The target is a proteinase inhibitor from the grass family (Poaceae), or possibly one domain of it, with the sequence: MSGWACNSLGGQCYGKLMWPELLGRKGKEAKDVIEKERADTTVFCVPRDAIVTDDYCCNRVRIYVDGNANGDCGNAKVIAVPKVG

The starting binder is a nanobody, numbered sequentially along its chain: AVQLQASGGGFVQPGGSLRLSCAASGFTSSIKMMGWFRQAPGKEREFVSYIETGNDITYYEDSVKGRFTISRDNSKNTVYLQMNSLRAEDTATYYCAAEVYPKSSGYKIARTYWGQGTQVTVSS

Predicted complex (target, then binder):
Amino acid sequence: MSGWACNSLGGQCYGKLMWPELLGRKGKEAKDVIEKERADTTVFCVPRDAIVTDDYCCNRVRIYVDGNANGDCGNAKVIAVPKVG
Amino acid sequence: AVQLQASGGGFVQPGGSLRLSCAASGFTSSIKMMGWFRQAPGKEREFVSYIETGNDITYYEDSVKGRFTISRDNSKNTVYLQMNSLRAEDTATYYCAAEVYPKSSGYKIARTYWGQGTQVTVSS
């Protein structure tokens, strides 16, 4: 099962923290890019208008997509800049 | 009603300059990021530049670094894109975008709004 736990690092994350270039691209494509560039993060696909926690995790990237996404973010378009947090 | 009104496009020769403006109105949540994307006919929309409104940190697509400058009016939800040294490949419809994150009781939602485009044509 998922062993993921939030790592806040005291609010100080390192490395590339956001991907403005991925806005509007396919969710699966965006996930693949982020996993290659930040293999230390867990990428979560989040559908439009999903209510998510307002916490901060250095090992998390949420990809918001337009429509229902599967675990690989699918062909739905990215609707917010992916970012660590 | 939320509106993003983009303006400032036009025709210009290679090497010329244009300044785009995008005015935001009707937003009930603070805008966290604003920026520009462009789309040429038959191509996908691509990122150009973004600015974080709280700290004014800027981001640029590699092909425009050093030529384009994003800025904003301190007192308004308005961003500008100063485009210098324009090239034929910069020809596109330029779209403004804004991101907001409405929050409530430890939770949030992400929303992105898009404006109407403004045409930039660079031709000799």

All structures and outcomes described here are computed predictions, and none has been measured experimentally.

The first design combines I109L and R111E in CDR3, and predicted affinity falls relative to the starting nanobody, which serves as the reference. There, I109 rests against target D49 and I51, and R111 forms a salt bridge with D49. The variant has no reliable pose, but a glutamate facing this aspartate would plausibly replace attraction with repulsion, whatever the leucine contributes.

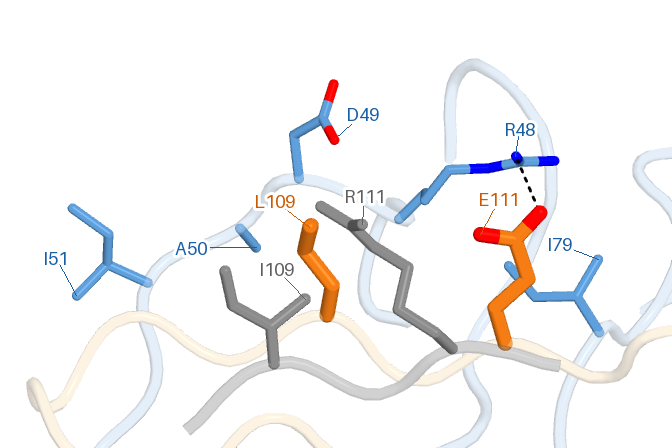
I109L and R111E are shown near target R48, D49 and I51, with old side chains in gray, new ones in orange and target residues in blue. These views use one predicted model apiece and draw its polar contacts as dashes; the discussion ignores those that don't recur across predictions.

Pairing I109R with T112S gives a poorer predicted binder, whose placement is uncertain. In the reference, T112 hydrogen-bonds to the backbone of target I79. Serine retains a hydroxyl, whereas arginine brings a charge to a position that touches target I51, but their effects cannot be separated here.

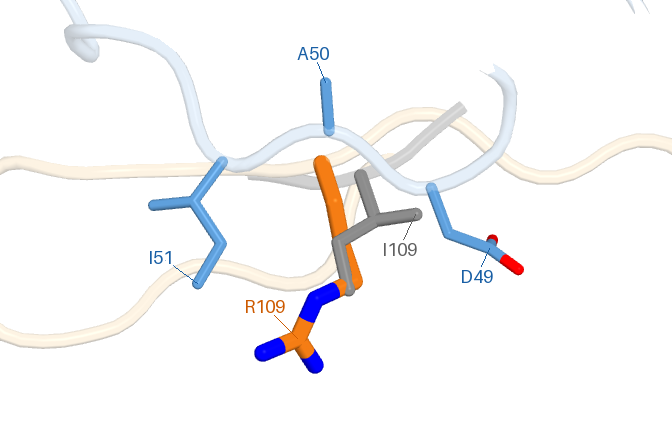
I109R is shown with target D49, A50 and I51.

With K103H and Y107V, predicted binding is reduced. Binder K103 ordinarily pairs with target D54, and Y107 lies along target I51, V52 and T53. No dependable complex emerges, although a mostly neutral histidine could weaken the charge pair and valine would cover less surface.

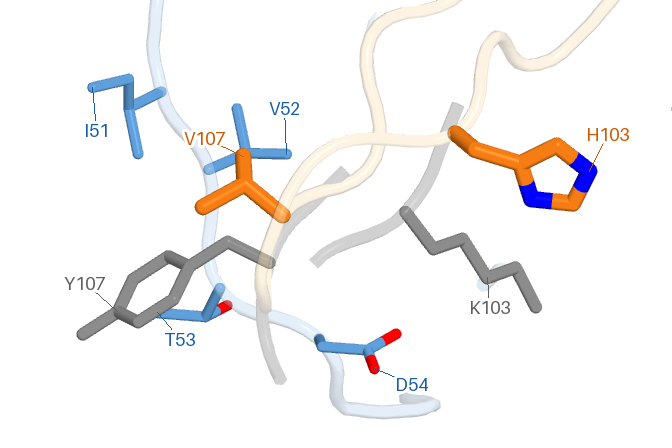
K103H and Y107V are shown beside the target segment from I51 to D54.

The substitutions K32E and K103R are expected to enhance affinity, and both enter the reference. Arginine preserves the packing and salt bridge that lysine makes with target D54, while neither residue at CDR1 position 32 touches the target consistently. The contacts therefore do not explain the gain or assign it to either substitution.

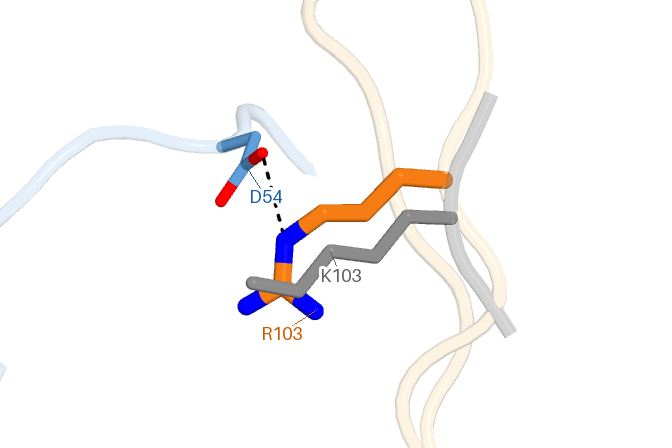
K103R is shown with target D54.

On introducing A110D, predicted affinity falls sharply. The reference alanine sits against the ring of target Y64, and the variant cannot be placed with confidence. A larger, charged group is probably difficult to accommodate there, since a carboxylate must shed water to occupy the position of a methyl group.

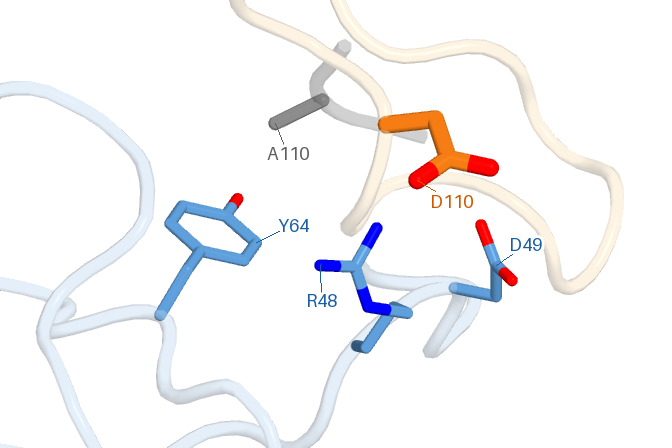
A110D is overlaid on the reference pose, with target R48, D49 and Y64.

K108S yields a much poorer predicted binder with no well-defined pose. Binder K108 packs against target V52 and D54, sharing a backbone hydrogen bond with the former and a salt bridge with the latter. Serine lacks its reach and charge, a loss that apparently outweighs any relief of repulsion from nearby target R62.

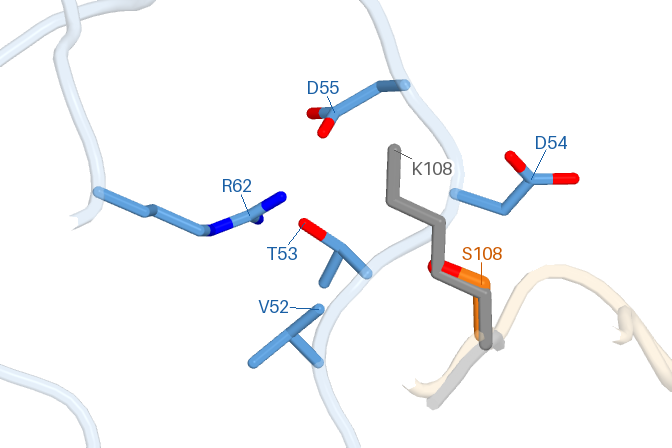
K108S is shown with target V52, D54 and R62.

Predicted binding is essentially unchanged by Y107L, so the reference keeps its tyrosine. Leucine maintains contact with target I51 and T53 but not V52, and framework F47 gains packing against target E21. The aromatic ring thus appears dispensable when a sizeable hydrophobic side chain replaces it.

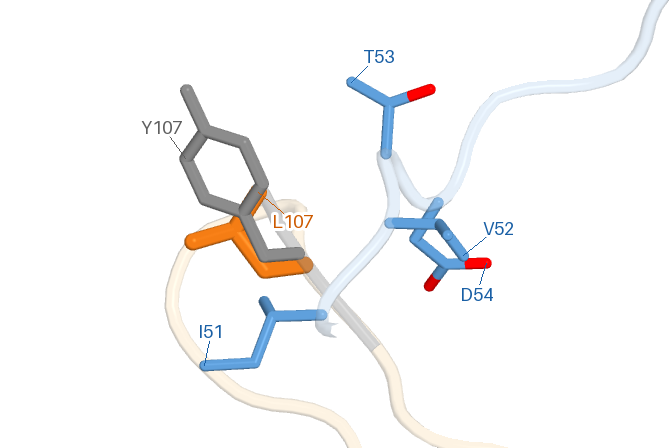
Y107L is shown alongside target I51, V52 and T53.

Together, K108S and A110D are expected to reduce affinity, though less severely than either alone. The binder shifts, and D110 forms a salt bridge with target R48 in place of the alanine's contact with target Y64, which may partly compensate. However, S108 only grazes target D49, binder R103 loses target D54, and binder Y101 loses its hydrogen bond to target K83.

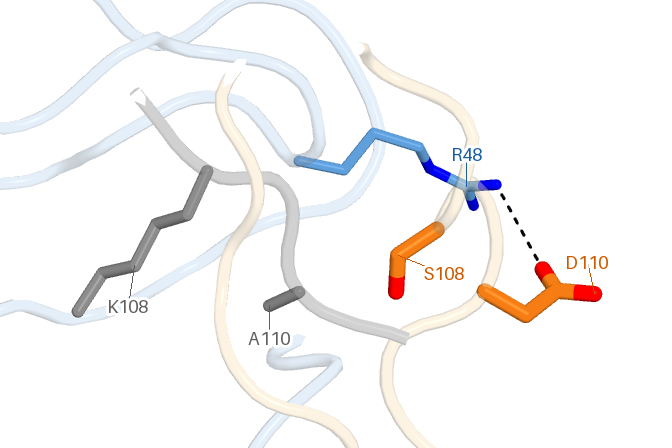
K108S and A110D are shown with target R48, the old binder being overlaid on the new pose.

Predicted binding is greatly reduced in the design carrying G106A and K108V, for which no trustworthy pose is obtained. In the reference, G106 shares a backbone hydrogen bond with target D54. Alanine may restrict the loop conformation behind that bond, while valine cannot supply the salt bridge from K108 to the same aspartate.

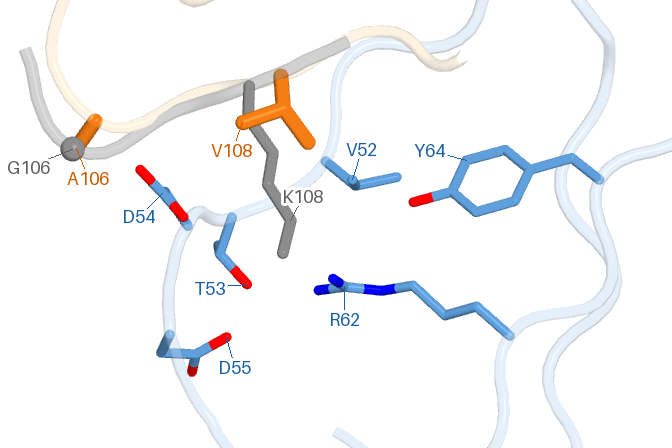
G106A and K108V are shown near target V52, D54 and R62.

When Y107G accompanies K108T, predicted affinity falls steeply. The binding mode is unresolved, but glycine has no side chain to lay along target I51 to T53, and threonine has no charge to offer target D54. Every design replacing K108 fares worse, which suggests that the lysine matters in this pose.

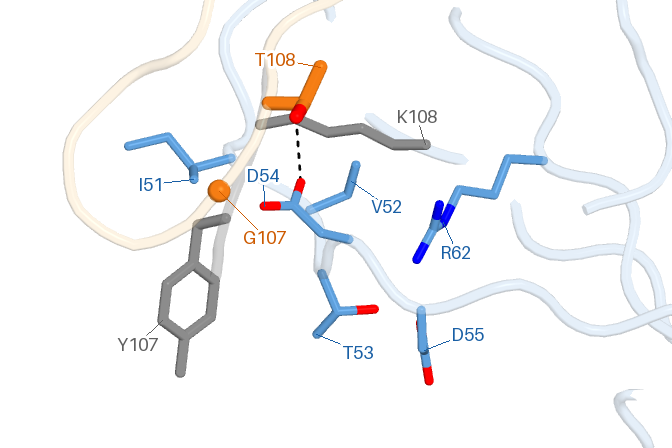
Y107G and K108T are shown with target I51 to D55 and R62.

E99D produces a better predicted binder and is carried forward. The shorter side chain gives up the salt bridge to target K83, yet the residue still packs against target V81 and hydrogen-bonds to its backbone. The pose shifts, bringing binder Y101 against target Y64 and A80, and binder F37 against target P20. This packing may outweigh the polar losses, which include the Y101 hydrogen bond to target K83 and both the R103 salt bridge and the G106 backbone bond to target D54.

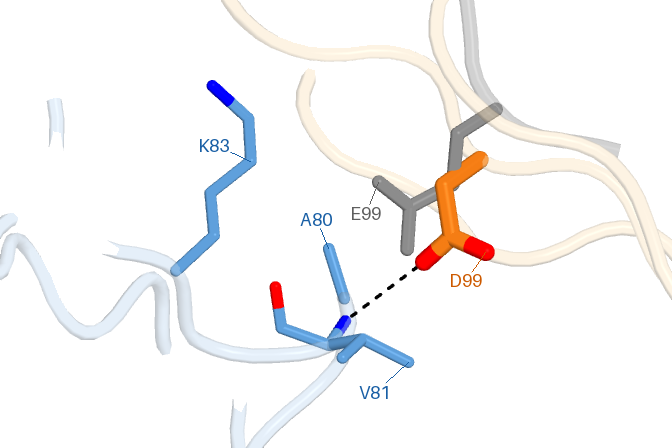
E99D is shown with target A80, V81 and K83.

Y59R with I109R leaves predicted binding about the same, and neither is retained. In CDR2, Y59 contacts target L17 and M18. Arginine keeps M18, bonds to its backbone and pairs with target E21, but also approaches the like charge of target K16. Binder position 109 moves from target R48 and D49 to I51. The altered pose restores the bonds to target D54 while sacrificing the D99 hydrogen bond and the new Y101 packing, so gains and losses seem to cancel.

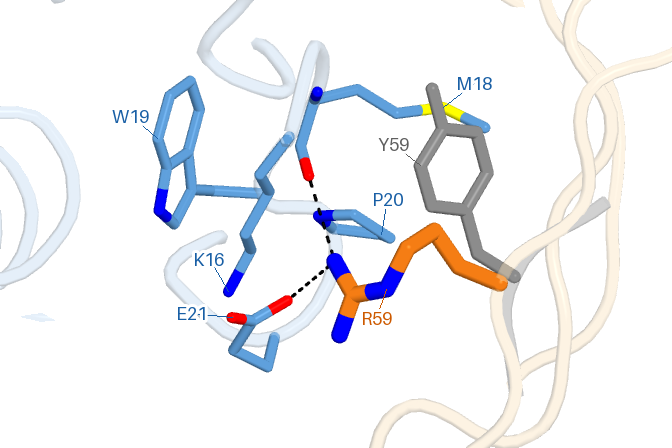
Y59R is shown with target K16, M18 and E21, the old binder being overlaid on the new pose.

With Y107L and T112S, predicted affinity rises, and this design becomes the reference. Neither tyrosine nor leucine at position 107 now makes a persistent contact, and serine reproduces the threonine's packing against target L23 and hydrogen bonding to the target I79 backbone. Elsewhere, binder I57 reaches target L17 and binder Y59 engages target K16, while binder Y50 leaves target M18. Contacts at the substituted positions do not account for the improvement.

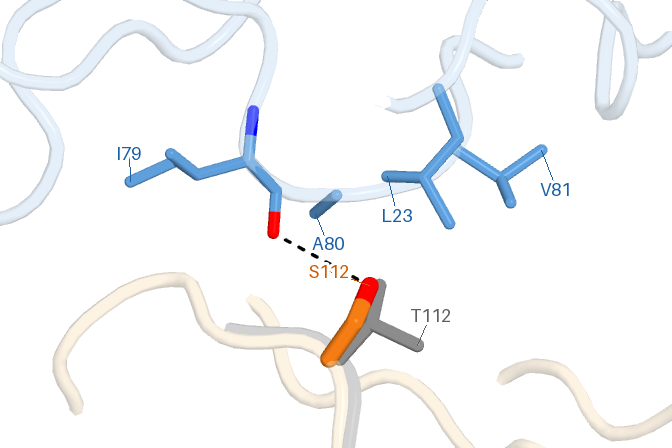
T112S is shown with target L23 and I79 to V81.

S112Y is expected to reduce affinity substantially. Tyrosine touches target A80 but forfeits the serine's contact with target L23 and its bonds to the target I79 backbone. The binder moves, recovering bonds to target D54 but losing others, including a salt bridge that binder E32 now makes with target K83 in the reference. Since threonine and serine both fit, the ring is probably too bulky.

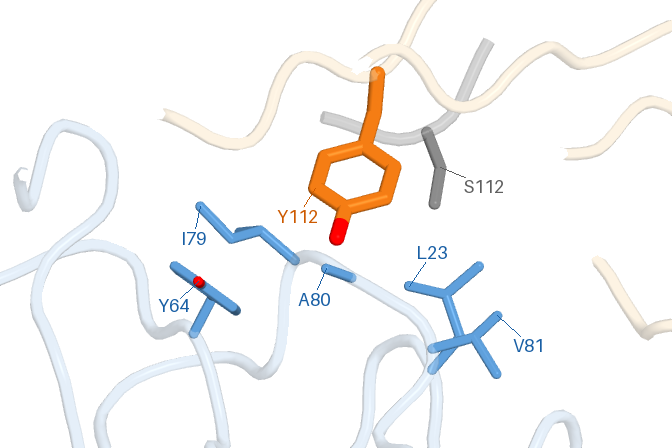
S112Y is shown among target L23, Y64, I79 and A80.

Combining R103K with S104T makes a far poorer predicted binder that lacks a credible pose. In the reference, R103 lies against target D54, while S104 hydrogen-bonds to D54 and to the backbone of target V52. The extra methyl of threonine may crowd this arrangement, although the return to lysine could also contribute.

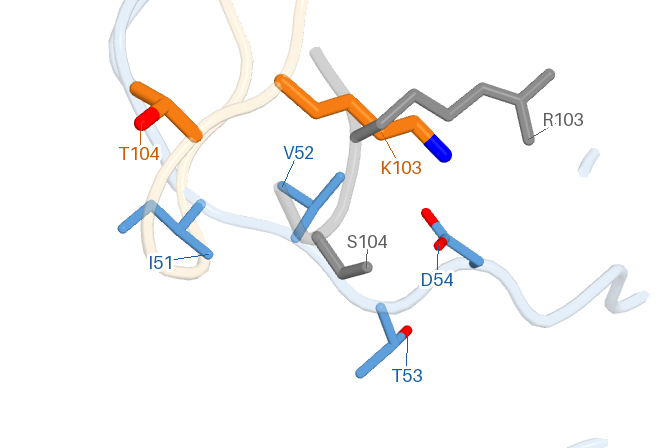
R103K and S104T are overlaid on the reference pose, with target I51 to D54.

For S104R alone, predicted affinity falls markedly. Arginine makes no lasting contact, so the serine's bonds to target V52 and D54 disappear. The D99 hydrogen bond and Y101 packing at target V81 are also lost, suggesting that a long side chain here unsettles neighbouring parts of CDR3.

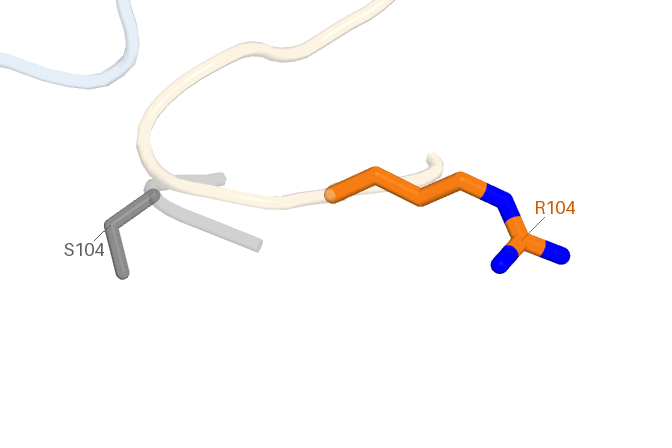
S104R is shown with the old binder overlaid on the new pose and no target residue near enough to draw.

The best design overall carries K32E, E99D, K103R, Y107L and T112S. It is a far better predicted binder than the starting nanobody and has a confidently modelled interface. Its sequence is: AVQLQASGGGFVQPGGSLRLSCAASGFTSSIEMMGWFRQAPGKEREFVSYIETGNDITYYEDSVKGRFTISRDNSKNTVYLQMNSLRAEDTATYYCAADVYPRSSGLKIARSYWGQGTQVTVSS

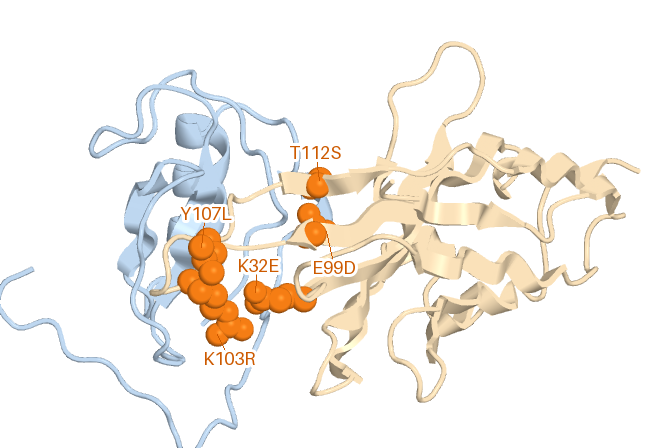
The final complex is shown with the target in pale blue, the binder in pale orange and the substituted side chains as orange spheres.

The predictions favor a binder that covers the target surface from K16 to L23 with hydrophobic and aromatic side chains, supplied here by M33, F37, F47, Y50, I57, Y59 and W114. In CDR3, they favor aspartate over glutamate at position 99, facing target V81, in a pose that lets the Y101 ring pack against target Y64 and A80. Small residues suit the positions that bond to the target backbone: serine at 104 beside V52, alanine at 110 beside R48, and serine or threonine at 112 beside I79. Glutamate at 32 and arginine at 103 complement target K83 and D54, although their benefit is seen only jointly, and position 107 accepts tyrosine or leucine.

The predictions disfavor bulky side chains at 104 and 112, aspartate at 110 and, at least in the earlier pose, replacement of K108. Additional salt bridges do not by themselves raise predicted affinity, which appears to depend more on close packing and a CDR3 able to reach the target backbone.